# Fitting a minibinder to a tick PDZ domain

Our target is a PDZ domain-containing protein from the Ixodidae, the hard ticks, and the sequence we use may be just one domain of it.

Target sequence: MDGRMRVTVRRTKPVLGIAIEGGNNTSQQLPRIISIHDSGAASEAGGLQTGHVILEVQGVSTRRMSHGHVAKMIADAYYGSPGGVSLLVGQGPARPRRQSVMIVDD

The site is a groove between a strand and a helix, with loops around its edges. Against it we place a minibinder of 71 residues.

Starting binder: PPPRFFEAELPARADRELVQRLAALIFRLFEIPDENSPEYRRIRREAMEVFAELMAEAGDDRRAFSFIGAQ

On the target, G17 to E21 form the strand side of the groove, and H67, A71, I74, A75 and Y79 line the helix side. Target I34, S35 and H37 lie just beyond the strand. The binder lays its second strand in the groove, while its first strand meets the target's helix and its first helix covers the patch around target S35.

Every structure and every effect on binding here is inferred by computation, and none is measured. Each mutant is made from the running best and compared with it. Changes are always in the binder, and target residues are always identified as such.

## 1. R62→F and A64→W

We begin with two changes in the second strand. R62 has no steady partner, while A64 makes a backbone hydrogen bond with target G22 and rests against target H67.

Together they are predicted to impair binding. The mutant has no reliable placement, so we cannot read its contacts. Tryptophan may be too bulky beside target H67, but losing the arginine could matter too.

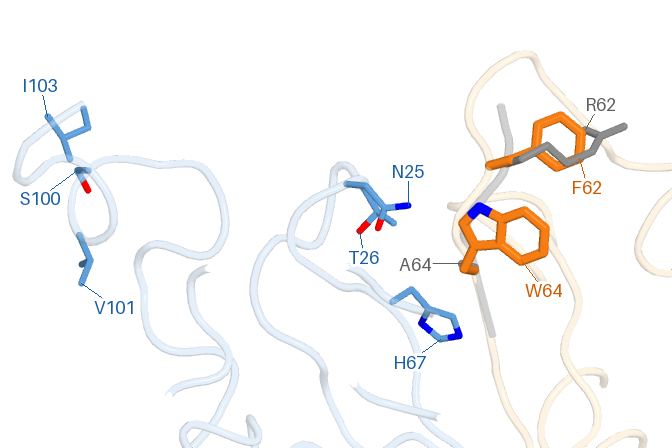
A64→W and R62→F near target N25, T26, H67 and V101, with old side chains gray, new ones orange and target residues blue. The close-ups each come from a single predicted structure, whose polar contacts are dashed; the text follows the consensus of the predictions, so the two can differ.

## 2. R63→D

Next we reverse a charge on the same strand, where R63 forms a salt bridge with target E21.

Predicted binding stays about the same, and we keep the starting design. The aspartate sits near the like charge of target E21, but it hydrogen-bonds to target T26 and S27 and forms a salt bridge with target R95. The gains plausibly offset the loss.

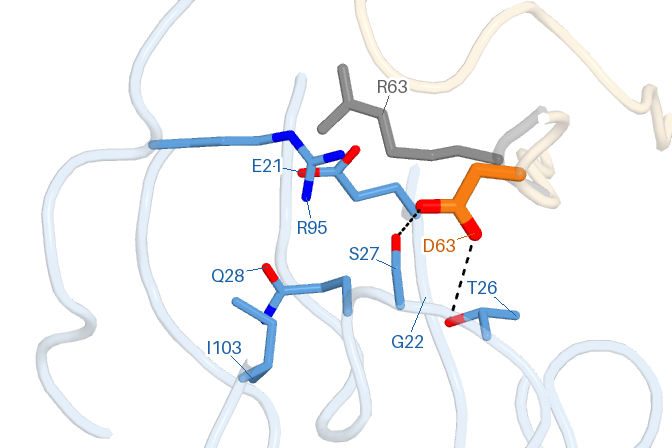
R63→D with target E21, T26, S27 and R95.

## 3. F30→M

In the first helix, F30 leans on target V15. This mutant trades its ring for a flexible methionine.

The swap is expected to make little difference to binding and is not carried forward. Methionine still meets target V15, although F5 loses its contact with target A75. Apparently either hydrophobic side chain can cover this valine.

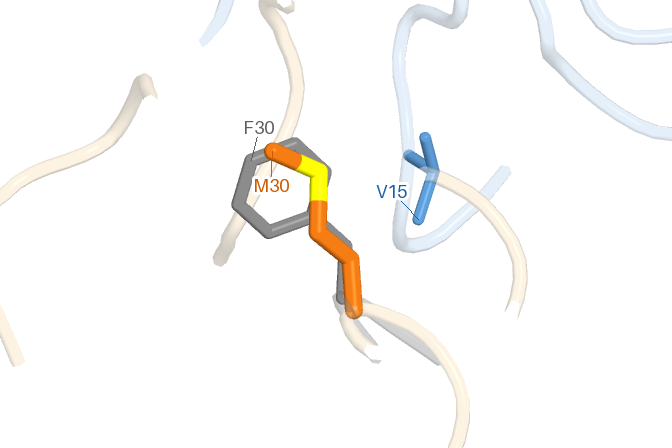
F30→M beside target V15.

## 4. A23→Q and D61→E

Here two side chains grow longer. A23, in the first helix, only grazes target S35, and D61, in a loop, has no lasting contact.

This pair is predicted to impair binding severely, and no dependable pose emerges. Glutamine may need more room than the helix has against the target, though this mutant cannot separate the two changes.

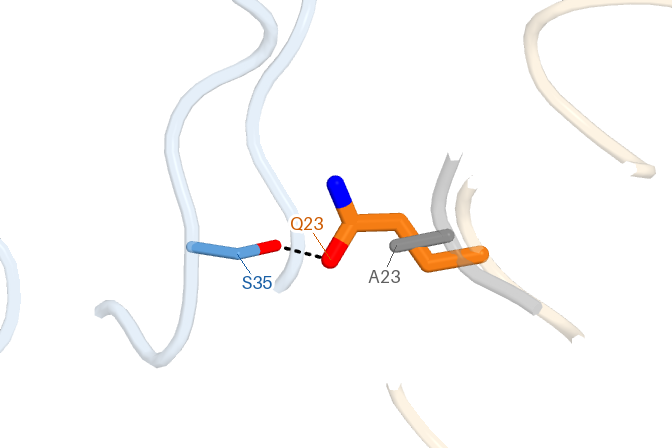
A23→Q beside target S35.

## 5. F27→M and F65→D

Now we replace two aromatic rings. F27, in the first helix, lies across target G17, I18, A19 and H37, while F65, in the second strand, contacts target E21 and I34.

Binding is expected to be badly hurt. Without a trustworthy pose, we can only reason from chemistry: methionine lacks the ring's flat face, and aspartate would bring a negative charge toward target E21. Either could contribute.

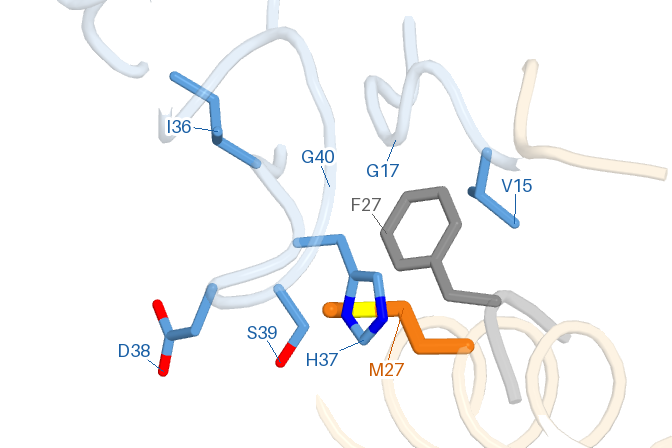
F27→M, with the mutant laid onto the earlier design's pose, near target V15, G17 and H37.

## 6. R62→N

This mutant changes only R62, which has no steady target contact, to a shorter, neutral asparagine.

The change is predicted to impair binding, and the binder's placement becomes uncertain. The contacts do not explain why. We do learn that the tryptophan in mutant 1 need not be the sole cause of that result.

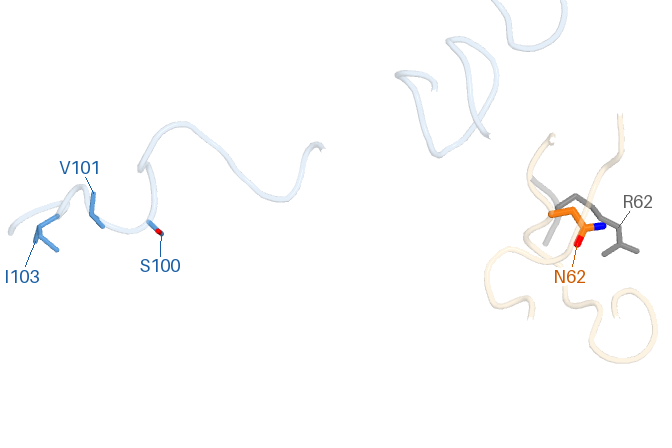
R62→N with target S100, V101 and I103.

## 7. F27→Y and A64→F

We add a hydroxyl to F27, which covers target G17 to A19 and H37. We also put a ring on A64, the neighbour of target G22 and H67.

The prediction is that binding is greatly impaired, with no clear bound arrangement. Both mutants with an aromatic residue at position 64 fare poorly, which hints at crowding, but each carries another change.

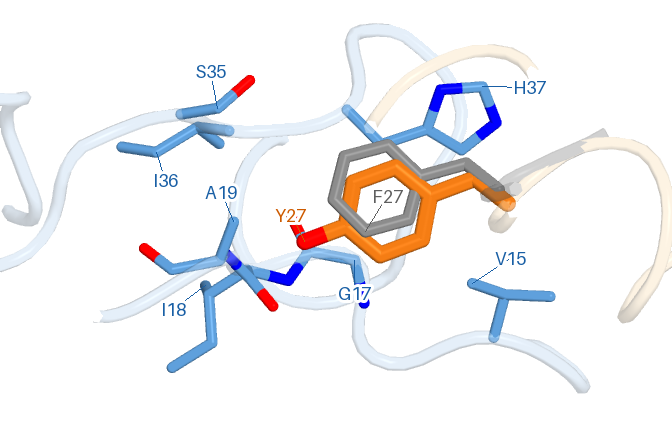
F27→Y, with the mutant laid onto the earlier design's pose, near target G17, A19, S35 and H37.

## 8. R62→H and A70→W

These changes sit at opposite ends of the second strand. R62 lacks a regular partner, and A70 just brushes target P14 and Y79.

They are expected to hurt binding a great deal, and the mutant cannot be placed with confidence. Tryptophan may overfill its end of the groove, on top of any cost of replacing R62.

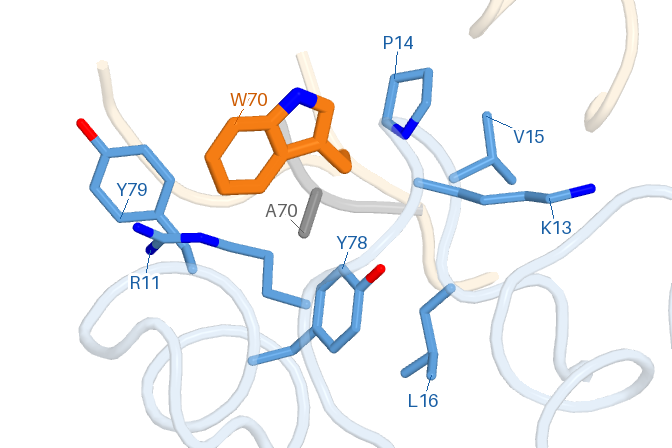
A70→W among target P14, L16, Y78 and Y79.

## 9. R4→M and R62→Q

Two arginines become neutral. R4, in the first strand, lies against target Y79, whereas R62 holds nothing steadily.

Again the changes are predicted to impair binding, leaving no reliable pose. Every replacement of R62 has accompanied a setback, so it may help through overall charge or the binder's own structure. The share due to R4→M is unknown.

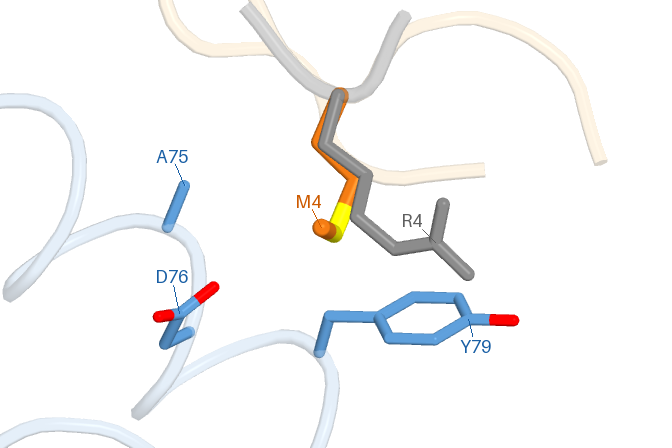
R4→M near target A75, D76 and Y79.

## 10. D61→E and A70→G

We lengthen loop residue D61, which has no stable contact, and remove the methyl group of A70, which lightly touches target P14 and Y79.

The pair is predicted to improve binding, and it becomes the running best. E61 just reaches target S27, and G70 grazes target P14. Extra reach or a more flexible strand end might help, but such faint contacts settle little. Since D61→E is tolerated here, A23→Q looks the likelier problem in mutant 4.

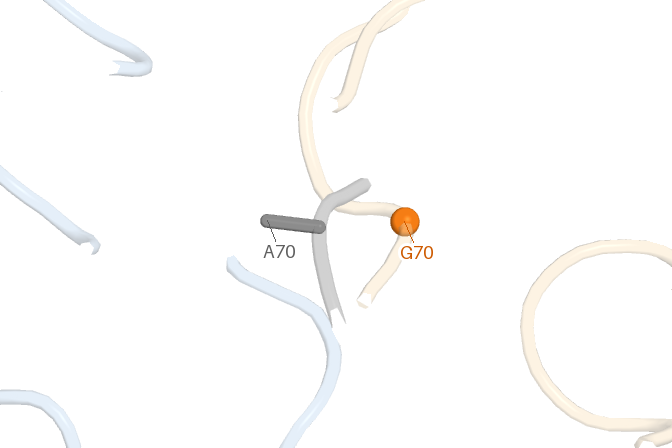
A70→G, with the old binder laid onto the new pose and no target residue close enough to draw.

## 11. R4→K and F27→Y

Both changes stay within a chemical family. R4 rests on target Y79, and F27 spans target G17, I18, A19 and H37.

This mutant is expected to hurt binding. Y27 hydrogen-bonds to target S35 and to the backbone of target A19 and S35, while K4 has no steady contact. P3 now meets target A75 and Y79, but F5 loses its packing against target K72, as does E31 against target H37. New hydrogen bonds need not bring a net gain, perhaps because a buried hydroxyl must give up water, though the lysine may also be responsible.

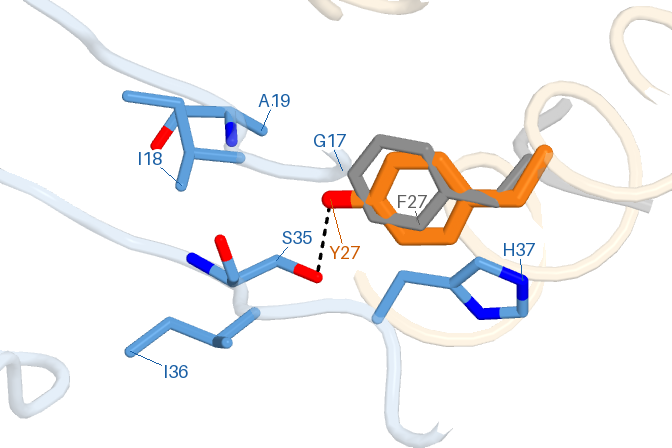
F27→Y with target G17, A19, S35 and H37.

## 12. F67→L and I68→M

We move into the groove itself. F67 contacts target A19. I68 fills a pocket of target L16, I18, I20, A71, I74 and A75, and its backbone pairs with target G17 and I18.

Although both residues remain hydrophobic, the changes are predicted to impair binding sharply. No convincing pose remains. Shape probably matters at one position or both.

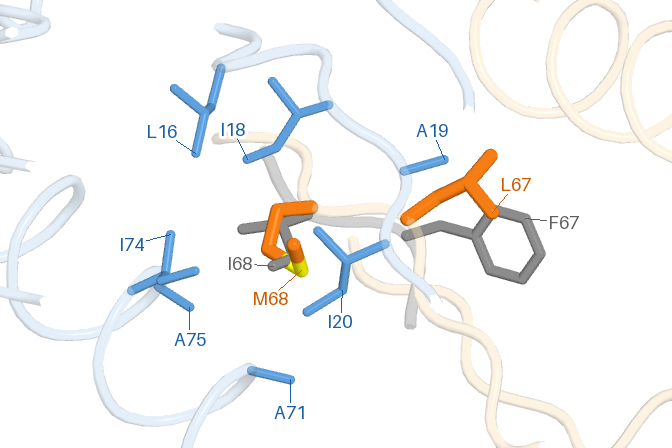
I68→M and F67→L with target L16, I18, A19, I20 and I74.

## 13. A23→I and E31→A

In the first helix, A23 sits at the edge of contact with target S35, and E31 both touches and hydrogen-bonds to target H37.

Enlarging one and trimming the other is expected to hurt binding severely, and the pose is unresolved. Crowding at position 23 would fit mutant 4, but alanine also cannot make the glutamate's hydrogen bond.

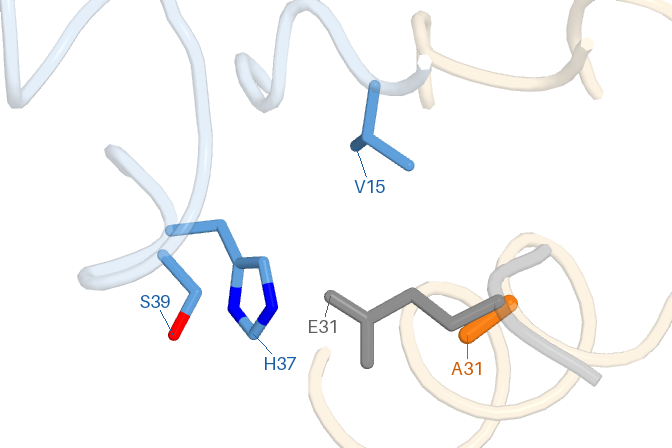
E31→A near target V15, H37 and S39.

## 14. F65→V and F67→S

Both rings of the second strand give way to smaller groups. F65 lies against target E21 and I34, and F67 against target A19.

Predicted binding is heavily impaired, and the binder shifts position. V65 retains only target I34, while S67 scarcely reaches target I18 and A19. Lost hydrophobic coverage is the likely reason, though we cannot divide it between the two.

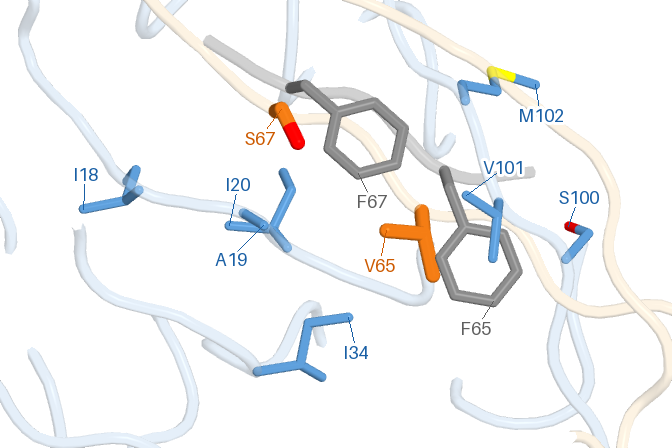
F65→V and F67→S with target I18, A19, I20 and I34.

## 15. E7→Y and A64→P

E7, in the first strand, and A64, in the second, both contact target H67. A64 also bonds through its backbone to target G22.

These changes are expected to help binding, and both join the running best. Y7 rests against target H67. P64 keeps alanine's contacts and adds target T26, while F5 loses target K72. Proline can still accept a backbone hydrogen bond, and its compact ring may steady the strand, but neither change is tested alone.

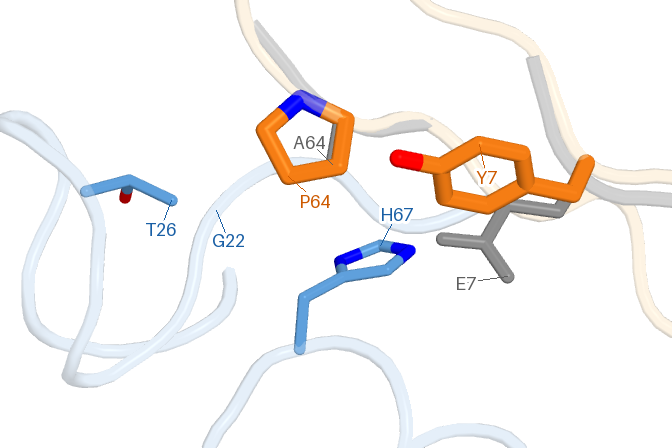
A64→P and E7→Y with target G22, T26 and H67.

## 16. E17→A and F27→R

Back in the first helix, we remove the charge of E17, which has no consistent contact. We also put a charge in place of F27, over target G17 to A19 and H37.

The result is predicted to impair binding greatly, with no credible placement. Arginine probably suits this largely nonpolar patch poorly, although E17→A could contribute.

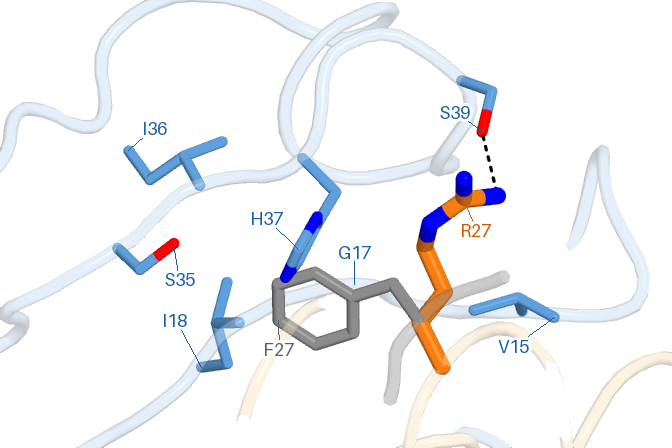
F27→R near target G17, I18, S35 and H37.

## 17. I68→M and Q71→Y

I68 occupies the hydrophobic pocket in the groove. Q71, the binder's last residue, makes a backbone hydrogen bond with target P14 and lies against target Y79.

Binding is predicted to be essentially unchanged, so the running best stands. M68 keeps the backbone pairing and contacts target I18, I20, A71 and I74, but no longer target L16 or A75. Y71 keeps only target Y79. The pocket seems to accept methionine, which points to F67→L in mutant 12, unless tyrosine is compensating here.

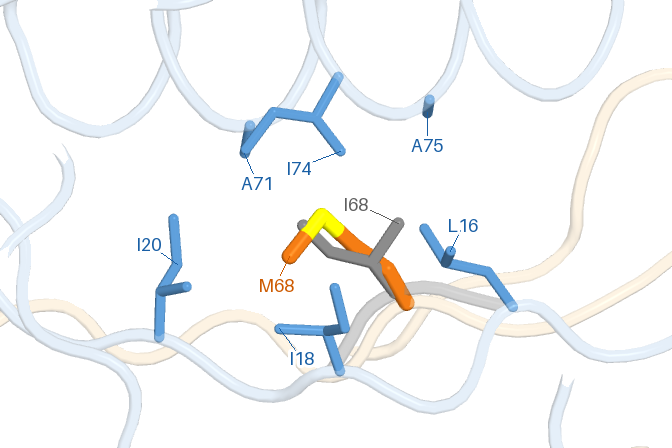
I68→M among target L16, I18, I20, A71, I74 and A75.

## 18. R63→E and S66→P

In the running best, R63 forms a salt bridge with target E21, hydrogen-bonds to target S27 and touches target Q28. S66, mid-strand, pairs with the backbone of target I20 and hydrogen-bonds to target H67.

This combination is expected to hurt binding badly, and it yields no secure pose. Proline lacks both serine's backbone NH and its hydroxyl, so it probably disrupts those bonds. With an acid tolerated at position 63 in mutant 2, S66→P is the stronger suspect.

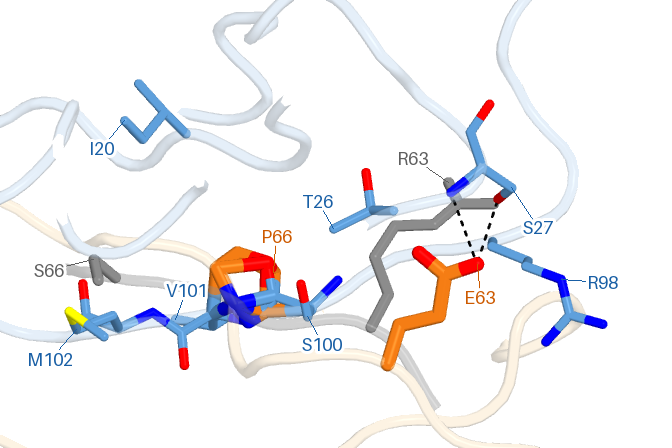
S66→P and R63→E with target I20, T26 and S27.

## 19. Y7→Q

Y7, in the first strand, lies against target H67. We replace it with a smaller, flexible glutamine.

This single change is predicted to improve binding, and we carry it forward. Q7 only skims target H67, G68 and A71, while F5 gains contact with target A75. A slimmer, neutral side chain may let the strand settle against the target's helix.

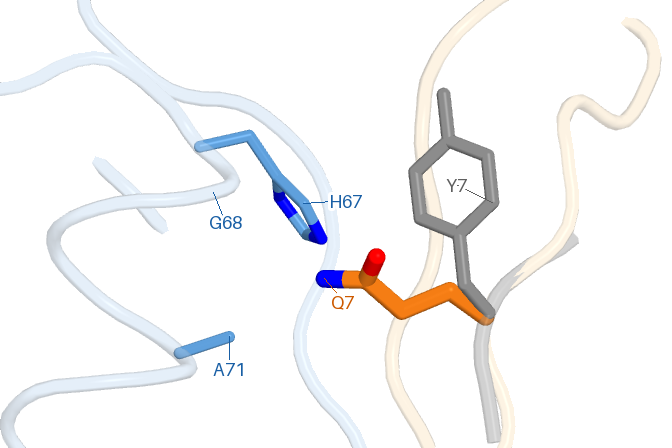
Y7→Q with target H67, G68 and A71.

## What this target wants

Mutant 19 is the best design overall, carrying E7→Q, D61→E, A64→P and A70→G relative to the start. Together these are predicted to improve binding greatly, and the modelled interface is confident.

Final binder: PPPRFFQAELPARADRELVQRLAALIFRLFEIPDENSPEYRRIRREAMEVFAELMAEAGDERRPFSFIGGQ

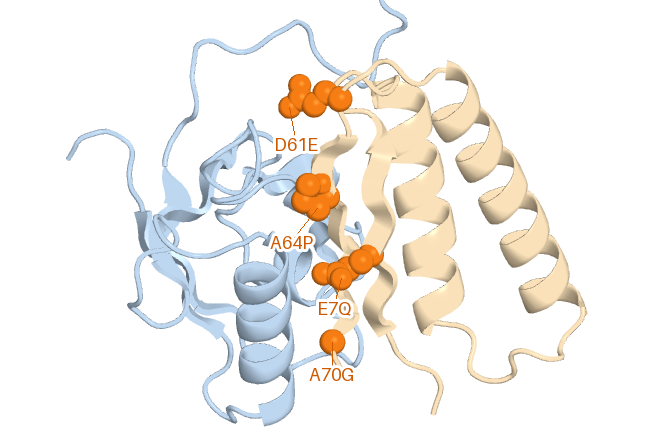
The final complex, with the target pale blue, the binder pale orange and the side chains that differ from the start as orange spheres.

The predictions favor a strand whose backbone pairs along the groove through positions 64, 66, 68 and 69. They support serine at 66 beside target H67, isoleucine or perhaps methionine at 68 in the pocket, and phenylalanines at 65 and 67 over target I34 and A19. Proline fits at 64, where the pairing survives.

Around that strand, the favored design keeps F27 across the target's strand, a hydrophobic residue at 30, and polar Q20 and E31 bonding to target S35 and H37 respectively. F5 meets the target's helix, with glutamine preferred to tyrosine at 7. E61 and R63 both bond to target S27, and R62 is worth keeping despite having no steady contact.

The predictions argue against larger residues at 23, aromatic bulk at 64 or 70, proline at 66, and replacing the phenylalanines at 27, 65 or 67. These warnings come from paired changes, so each is an inference about its position.